Client: The target is a Bacillaceae thioesterase: METIFTLQTQKEDIDSLGHVNNCRYVKFLEDARVNWYEKCGLSLNDFQEMDIGTVVLKMEVLYLKEATLGDHLKVITRPEFLGNTSFVFKQDIYNQFDEHITDAKVTMVMFDTLLRKSIKVIDQFAQYFK

The starting nanobody, numbered sequentially: QVQLQESGGGLVQAGGSLRLSCAASGTTYEIYSMGWYRQAPGKEREFVATIFRRGKTNYADSVKGRFTISRDNAKNTVYLQMNSLKPEDTAVYYCAVQLIEDLTAEYWGQGTQVTVSS

Predicted structure:
Amino acid sequence: METIFTLQTQKEDIDSLGHVNNCRYVKFLEDARVNWYEKCGLSLNDFQEMDIGTVVLKMEVLYLKEATLGDHLKVITRPEFLGNTSFVFKQDIYNQFDEHITDAKVTMVMFDTLLRKSIKVIDQFAQYFK
Amino acid sequence: QVQLQESGGGLVQAGGSLRLSCAASGTTYEIYSMGWYRQAPGKEREFVATIFRRGKTNYADSVKGRFTISRDNAKNTVYLQMNSLKPEDTAVYYCAVQLIEDLTAEYWGQGTQVTVSS
């Protein structure tokens, strides 16, 4: 399942050089993953009730082109790889001109927050990986 | 090793109901989760429903509102109440469990056939 998450850059995203701060791209990627989970039917409240969570094990990010204040960004999130307790997203950011801003692969681990142990990727996510 | 005994499958007319049961035996470990999966001929096995040790349930969109998963911890048994059955629900239904001892592994039953006639 591929999702598109849209946002417009705000003043707080911009550094002293007039460009989007590199840490903000990581935040945009995170927000897009939360949106992907919601499209699977799992809200953050559902995660809390199940005592489960996801953690980032590895993030590979290429900063291909700068974004500036007022840009309209699209974050595309797609399932790339399914492990037993881990899964990988391919995430890409494009601007309003369809220019490739960010290229990312994000490795997630699913875990039980109470037991503090990794668990098998829940079926609600796993069903969308091929 | 843990053994899973599925029962309750059969032939039913569209609009009808069935209740599947799956009893887990052969383990002293607490069951972390129990679930139902199904596989129609020529298709991949798909998730149907899961229930976790604290009672939270998840359903596939295709069965939400029609199927209800529940568990009896004293009997280590999971149930799937299937209402308003449709021909597309026809499949072999498998139960699966995860034990708290190893949250990275699953144990599977042999499956039970559910056939819904139009």

Consultant: Every structure and binding effect discussed here is predicted by computation, not measured.

Client: Should the nanobody swaps Tyr32 to Glu, Phe52 to Val and Gln98 to Ile go into affinity maturation? Tyr32, in CDR1, hydrogen-bonds to target Asp112 and lies against Leu115 and Ile119. Phe52, in CDR2, rests on target Met50, and Gln98, in CDR3, grazes Lys120.

Consultant: No; predicted binding falls sharply, and no reliable pose emerges. Glutamate may repel Asp112 and valine may cover Met50 poorly, but the swaps aren't separated.

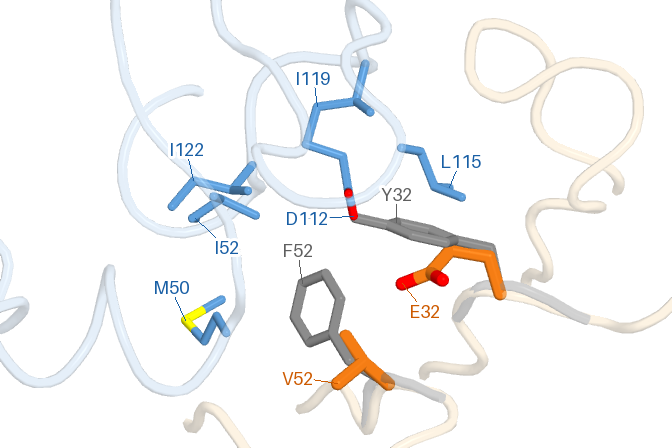
Tyr32 to Glu and Phe52 to Val near target Met50, Asp112, Leu115 and Ile119, with old side chains gray, new ones orange and target residues blue. The close-ups each come from a single predicted structure, whose polar contacts are dashed; the text counts only contacts that most of the models share.

Client: What consequence does Arg54 to Tyr have? This CDR2 arginine forms a salt bridge with target Asp51.

Consultant: Predicted binding becomes much weaker, with no dependable placement on the target. The starting design probably relies on that charge pair.

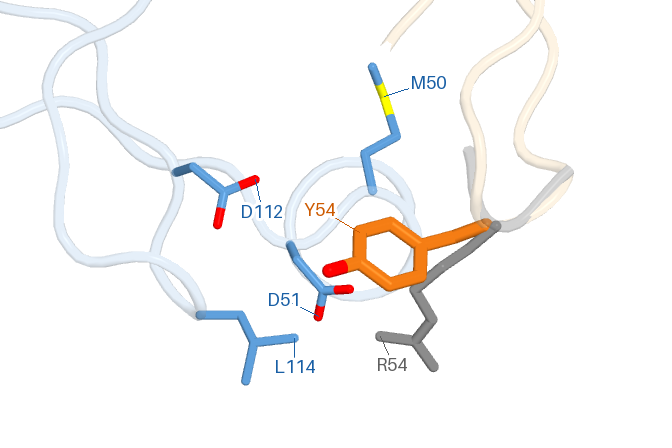
Arg54 to Tyr beside target Met50, Asp51, Asp112 and Leu114.

Client: Do Arg53 to Lys and Tyr59 to Phe, both in CDR2, make the binder less effective? Arg53 brushes target Asp112, Leu114 and Leu115, and Tyr59 brushes Gln124.

Consultant: Yes, far less effective in the prediction, which finds no convincing pose. Such light contacts don't explain so large a loss.

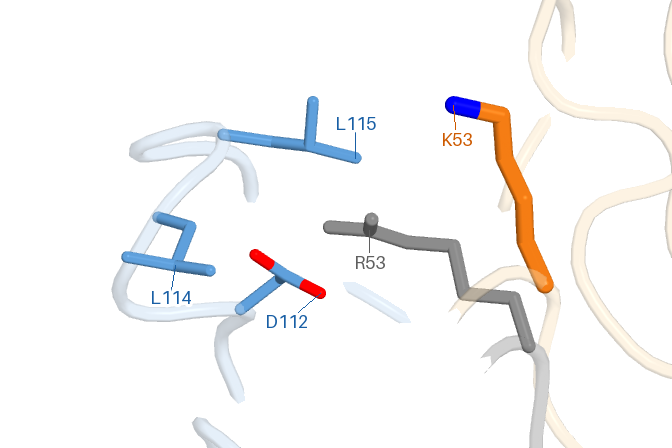
Arg53 to Lys near target Asp112, Leu114 and Leu115.

Client: Should I prioritize Tyr32 to Val with Arg54 to Lys? These residues contact target Asp112 and Asp51, respectively.

Consultant: No; expected binding drops steeply, and the pose is uncertain. Valine cannot supply tyrosine's hydrogen bond, and lysine keeps arginine's charge with less reach. Either could matter.

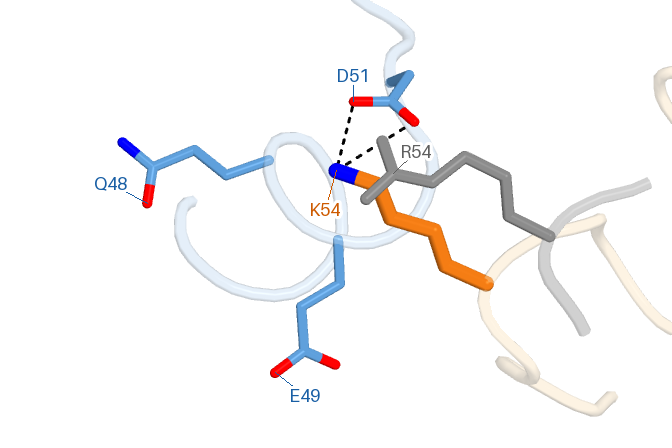
Arg54 to Lys near target Gln48, Glu49 and Asp51.

Client: Should Tyr32 to Lys and Phe52 to Tyr go into maturation? The old rings sit on the target's Asp112, Leu115 and Ile119 patch and on Met50, respectively.

Consultant: Yes; they seem to boost predicted binding, and this mutant becomes the reference. Lys32 forms a salt bridge with Asp112 and a hydrogen bond to the Met50 backbone, while Tyr52 still covers Met50. Elsewhere, binder Asp61 gains a hydrogen bond to target Tyr128, and CDR3 loses two. A positive charge plausibly suits this acidic spot, though neither swap earns sole credit.

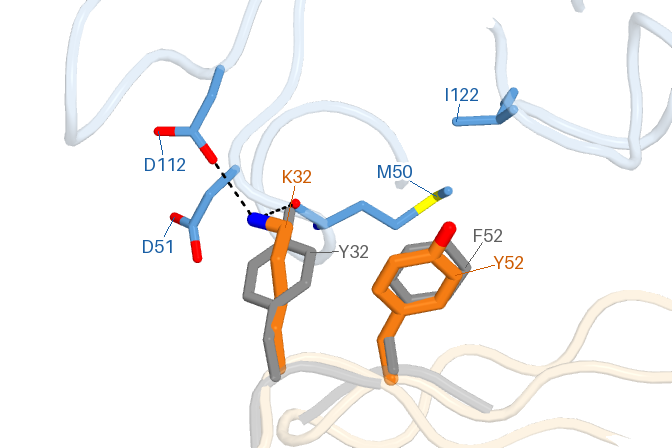
Tyr32 to Lys and Phe52 to Tyr among target Met50, Asp51, Asp112 and Ile122.

Client: What does Leu103 to Pro do to binding? This CDR3 leucine now nestles against target Asp112, Leu115 and Ile119.

Consultant: Modelled binding becomes much stronger, making this the reference. Proline touches the same three residues, and Lys32 loses its hydrogen bond to Met50, so contacts don't explain the gain. Proline may stiffen the loop in a shape that fits.

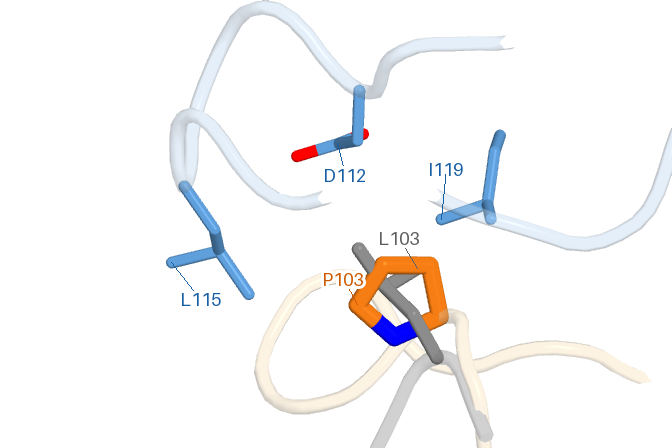
Leu103 to Pro against target Asp112, Leu115 and Ile119.

Client: Do Lys32 to Tyr and Glu106 to Asp render the binder less effective? Lys32 pairs with target Asp112, while Glu106, in CDR3, only skims Lys120.

Consultant: Yes, much less, by prediction. Tyr32 recovers its original contacts and Asp106 pairs with Lys120, but binder Arg53 loses a salt bridge to Asp51, and Lys56 loses contacts with Gly41 and Asp46. The new contacts may come at the expense of CDR2's fit.

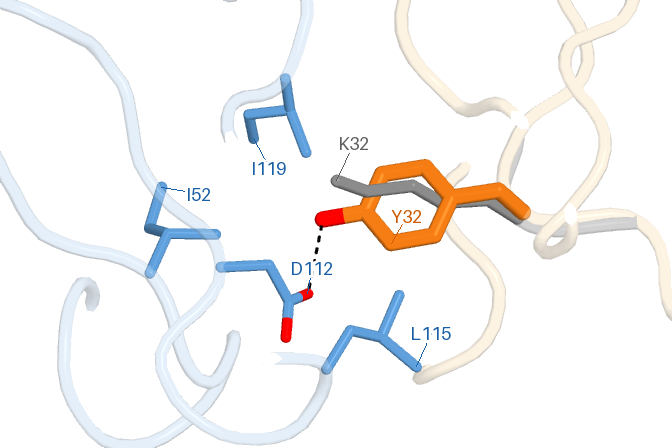
Lys32 to Tyr near target Ile52, Asp112, Leu115 and Ile119.

Client: Should I prioritize Arg54 to Tyr, Thr57 to Gly and Asn58 to Leu, all in CDR2? Arg54 now engages target Asp51, Glu49 and the Gln48 backbone. Thr57 has no stable contact, and Asn58 leans on Gln124.

Consultant: Yes; predicted binding rises, and this is the new reference. Tyr54 hydrogen-bonds to Asp46 and lies across Glu49 and Met50. Leu58 adds a nonpolar contact with Leu42, Gly57 stays clear, and Lys32 regains its bond to Met50. Tyr54 alone fares badly in the starting design, so its value apparently depends on the accompanying or earlier swaps.

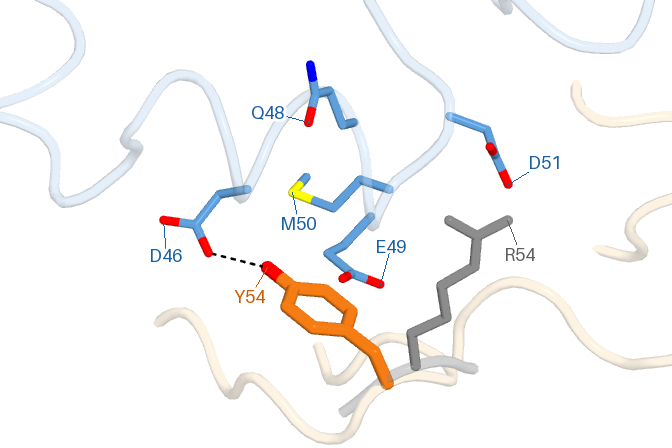
Arg54 to Tyr among target Asp46, Gln48, Glu49, Met50 and Asp51.

Client: Do Ile100 to Glu and Ala105 to Val, in CDR3, belong in maturation? Ile100 grazes target Leu114 and Leu115; Ala105 makes no lasting contact.

Consultant: They're optional; predicted binding seems unaffected, so the reference stands. Glu100 approaches the like-charged Asp51, and Val105 stays free. Binder Thr104 gains contact with Lys117 while Pro103 loses Ile119, perhaps an even trade.

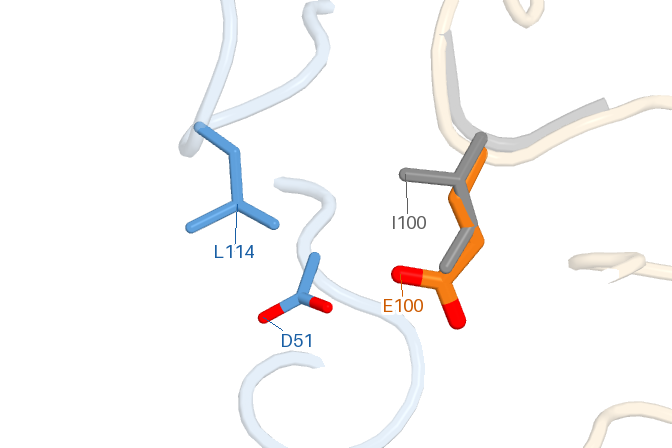
Ile100 to Glu near target Asp51 and Leu114.

Client: What follows from Thr28 to Ser with Ile100 to Glu? Thr28, in CDR1, has no steady partner, and Ile100 just reaches the two target leucines.

Consultant: Computed binding is essentially unchanged. Ser28 also lacks a partner, and Glu100 again nears Asp51. Both positions are probably too peripheral to matter much.

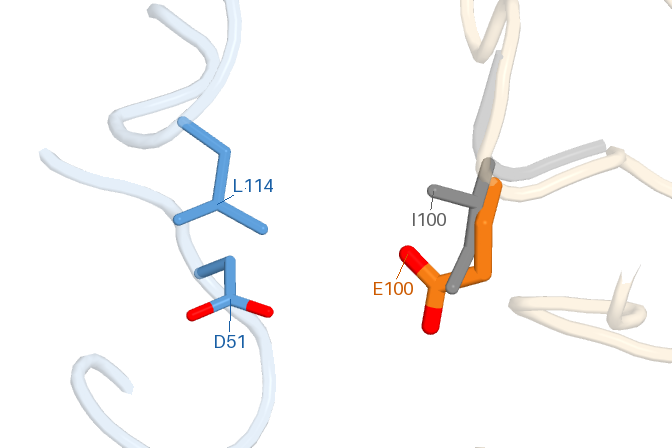
Ile100 to Glu beside target Asp51 and Leu114.

Client: Is the binder less effective with Tyr52 to Ser and Ile100 to Leu? Tyr52 covers target Met50, while Ile100 sits at the interface's edge.

Consultant: Yes, predicted binding is far weaker, with no trustworthy pose. I suspect the lost ring, since aromatics fit well against methionine and Ile100 contributes little contact, but the serine swap isn't isolated.

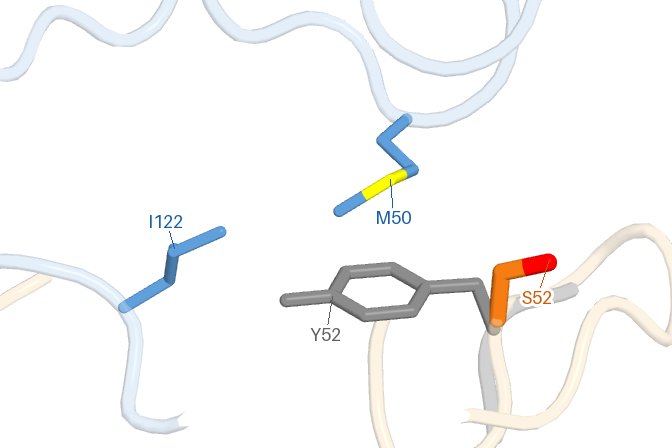
Tyr52 to Ser near target Met50 and Ile122.

Client: Should I give priority to Tyr54 to Asp? The tyrosine hydrogen-bonds to target Asp46 and rests on Glu49 and Met50.

Consultant: No; modelled binding falls a long way. Asp54 touches only Glu49, a like charge, and Lys32's hydrogen bond shifts from the Met50 backbone to Asp51's. Repulsion and lost ring contacts are the likely costs.

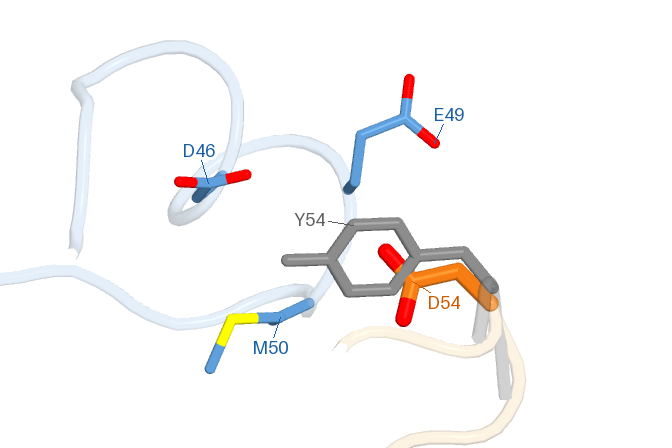
Tyr54 to Asp near target Asp46, Glu49 and Met50.

Client: Should Ser33 to Thr with Ile100 to Glu enter maturation? Ser33, in CDR1, has no consistent contact, and Ile100 only brushes the target.

Consultant: That's optional; expected binding hardly moves. Thr33 finds no partner, Glu100 sits near Asp51, and Pro103 slips off Ile119, a contact that seems dispensable here.

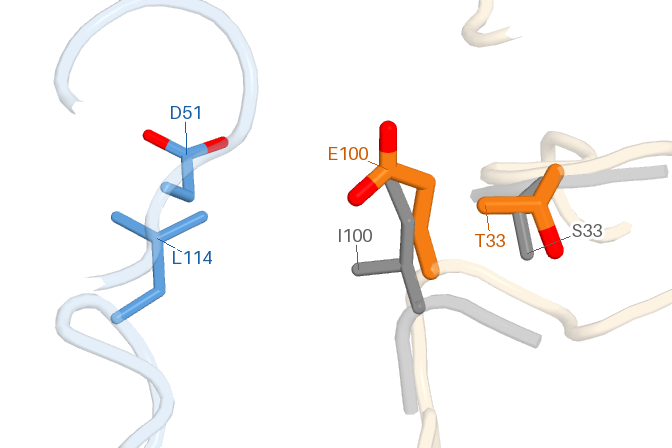
Ile100 to Glu and Ser33 to Thr, with target Asp51 and Leu114.

Client: How do Pro103 to Leu and Thr104 to Ile affect binding? Pro103 lies on target Asp112, Leu115 and Ile119, and Thr104 skims Ser118 and Ile119.

Consultant: Predicted binding becomes weaker. Leu103 keeps the same three partners, while Ile104 has no stable contact. This fits the idea that proline shapes the loop, though Ile104 may share responsibility.

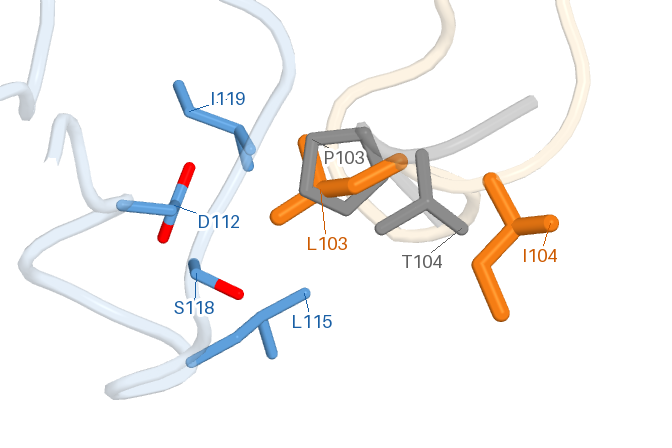
Pro103 to Leu and Thr104 to Ile near target Asp112, Leu115, Ser118 and Ile119.

Client: Do Tyr29 to Ser, Ile100 to Glu and Ala105 to Val make it less effective? Tyr29, in CDR1, and Ala105 lack steady contacts, and Ile100's are slight.

Consultant: No; it's predicted to be about equally effective. Ser29 and Val105 stay unengaged, and Glu100 neighbors Asp51. Removing a ring seems to cost little where it has no partner.

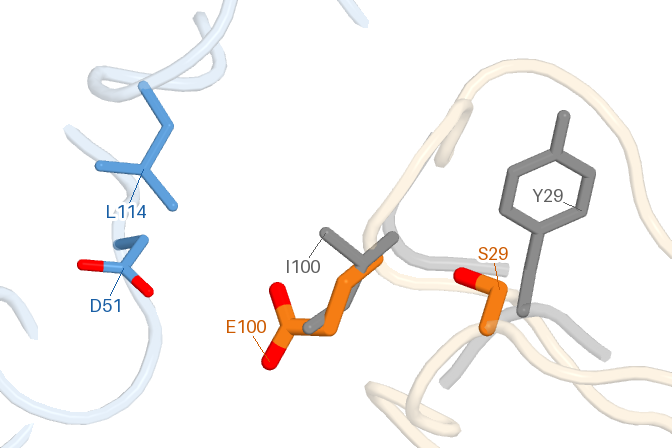
Ile100 to Glu and Tyr29 to Ser, with target Asp51 and Leu114.

Client: Should I prioritize Ile100 to Glu alone, giving up its light touch on target Leu114 and Leu115?

Consultant: There's no particular reason to; predicted binding stays about level. Glu100 approaches Asp51 without evident penalty, perhaps because water screens the charges at this edge.

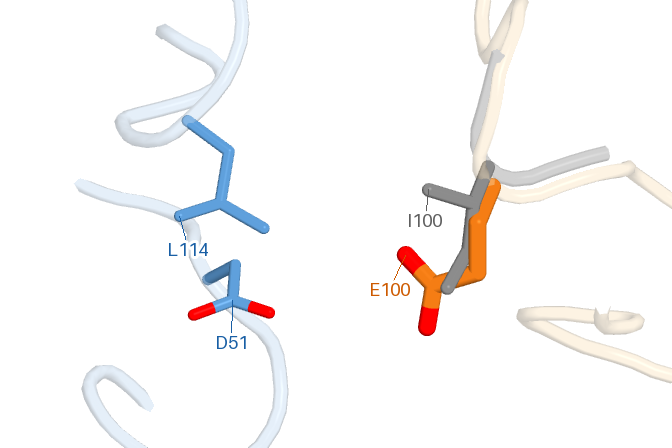
Ile100 to Glu alone, near target Asp51 and Leu114.

Client: Which design comes out best?

Consultant: The last reference, carrying Tyr32 to Lys, Phe52 to Tyr, Arg54 to Tyr, Thr57 to Gly, Asn58 to Leu and Leu103 to Pro. It has a confidently modelled interface and is predicted to bind far better than the start: QVQLQESGGGLVQAGGSLRLSCAASGTTYEIKSMGWYRQAPGKEREFVATIYRYGKGLYADSVKGRFTISRDNAKNTVYLQMNSLKPEDTAVYYCAVQLIEDPTAEYWGQGTQVTVSS

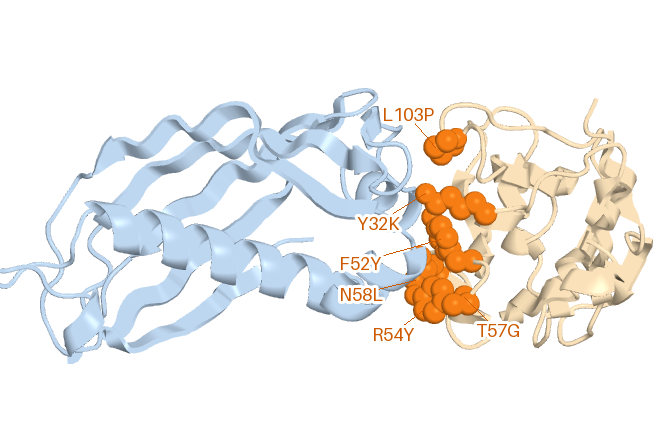
The final complex, with the target pale blue, the binder pale orange and side chains that differ from the start as orange spheres.

Client: What does this target want from a binder?

Consultant: The predictions favor positive charges facing its acidic residues, with binder Lys32 at Asp112 and Lys56 at Asp46. They favor aromatic rings at 52 and 54 around target Met50, with Tyr54 also bonding to Asp46, and a nonpolar Leu58 against Leu42. Several of these arrive together, and Tyr54 appears to need the right surroundings. The clearest single gain is Pro103, beside target Leu115 and Ile119.

In the modelled complex, the binder's framework also contributes: Tyr37 and Phe47 meet target Asp123, and Asp61 meets Gln127 and Tyr128. None of those is varied.

The predictions argue against an acid at 54 and, less directly, against small residues at 52, leaving lysine at 32, or pairing Arg53 to Lys with Tyr59 to Phe. Positions 28, 29, 33, 100 and 105 tolerate swaps with little predicted effect, so the side chains to preserve are chiefly those facing target Asp46, Met50, Asp112 and Leu115.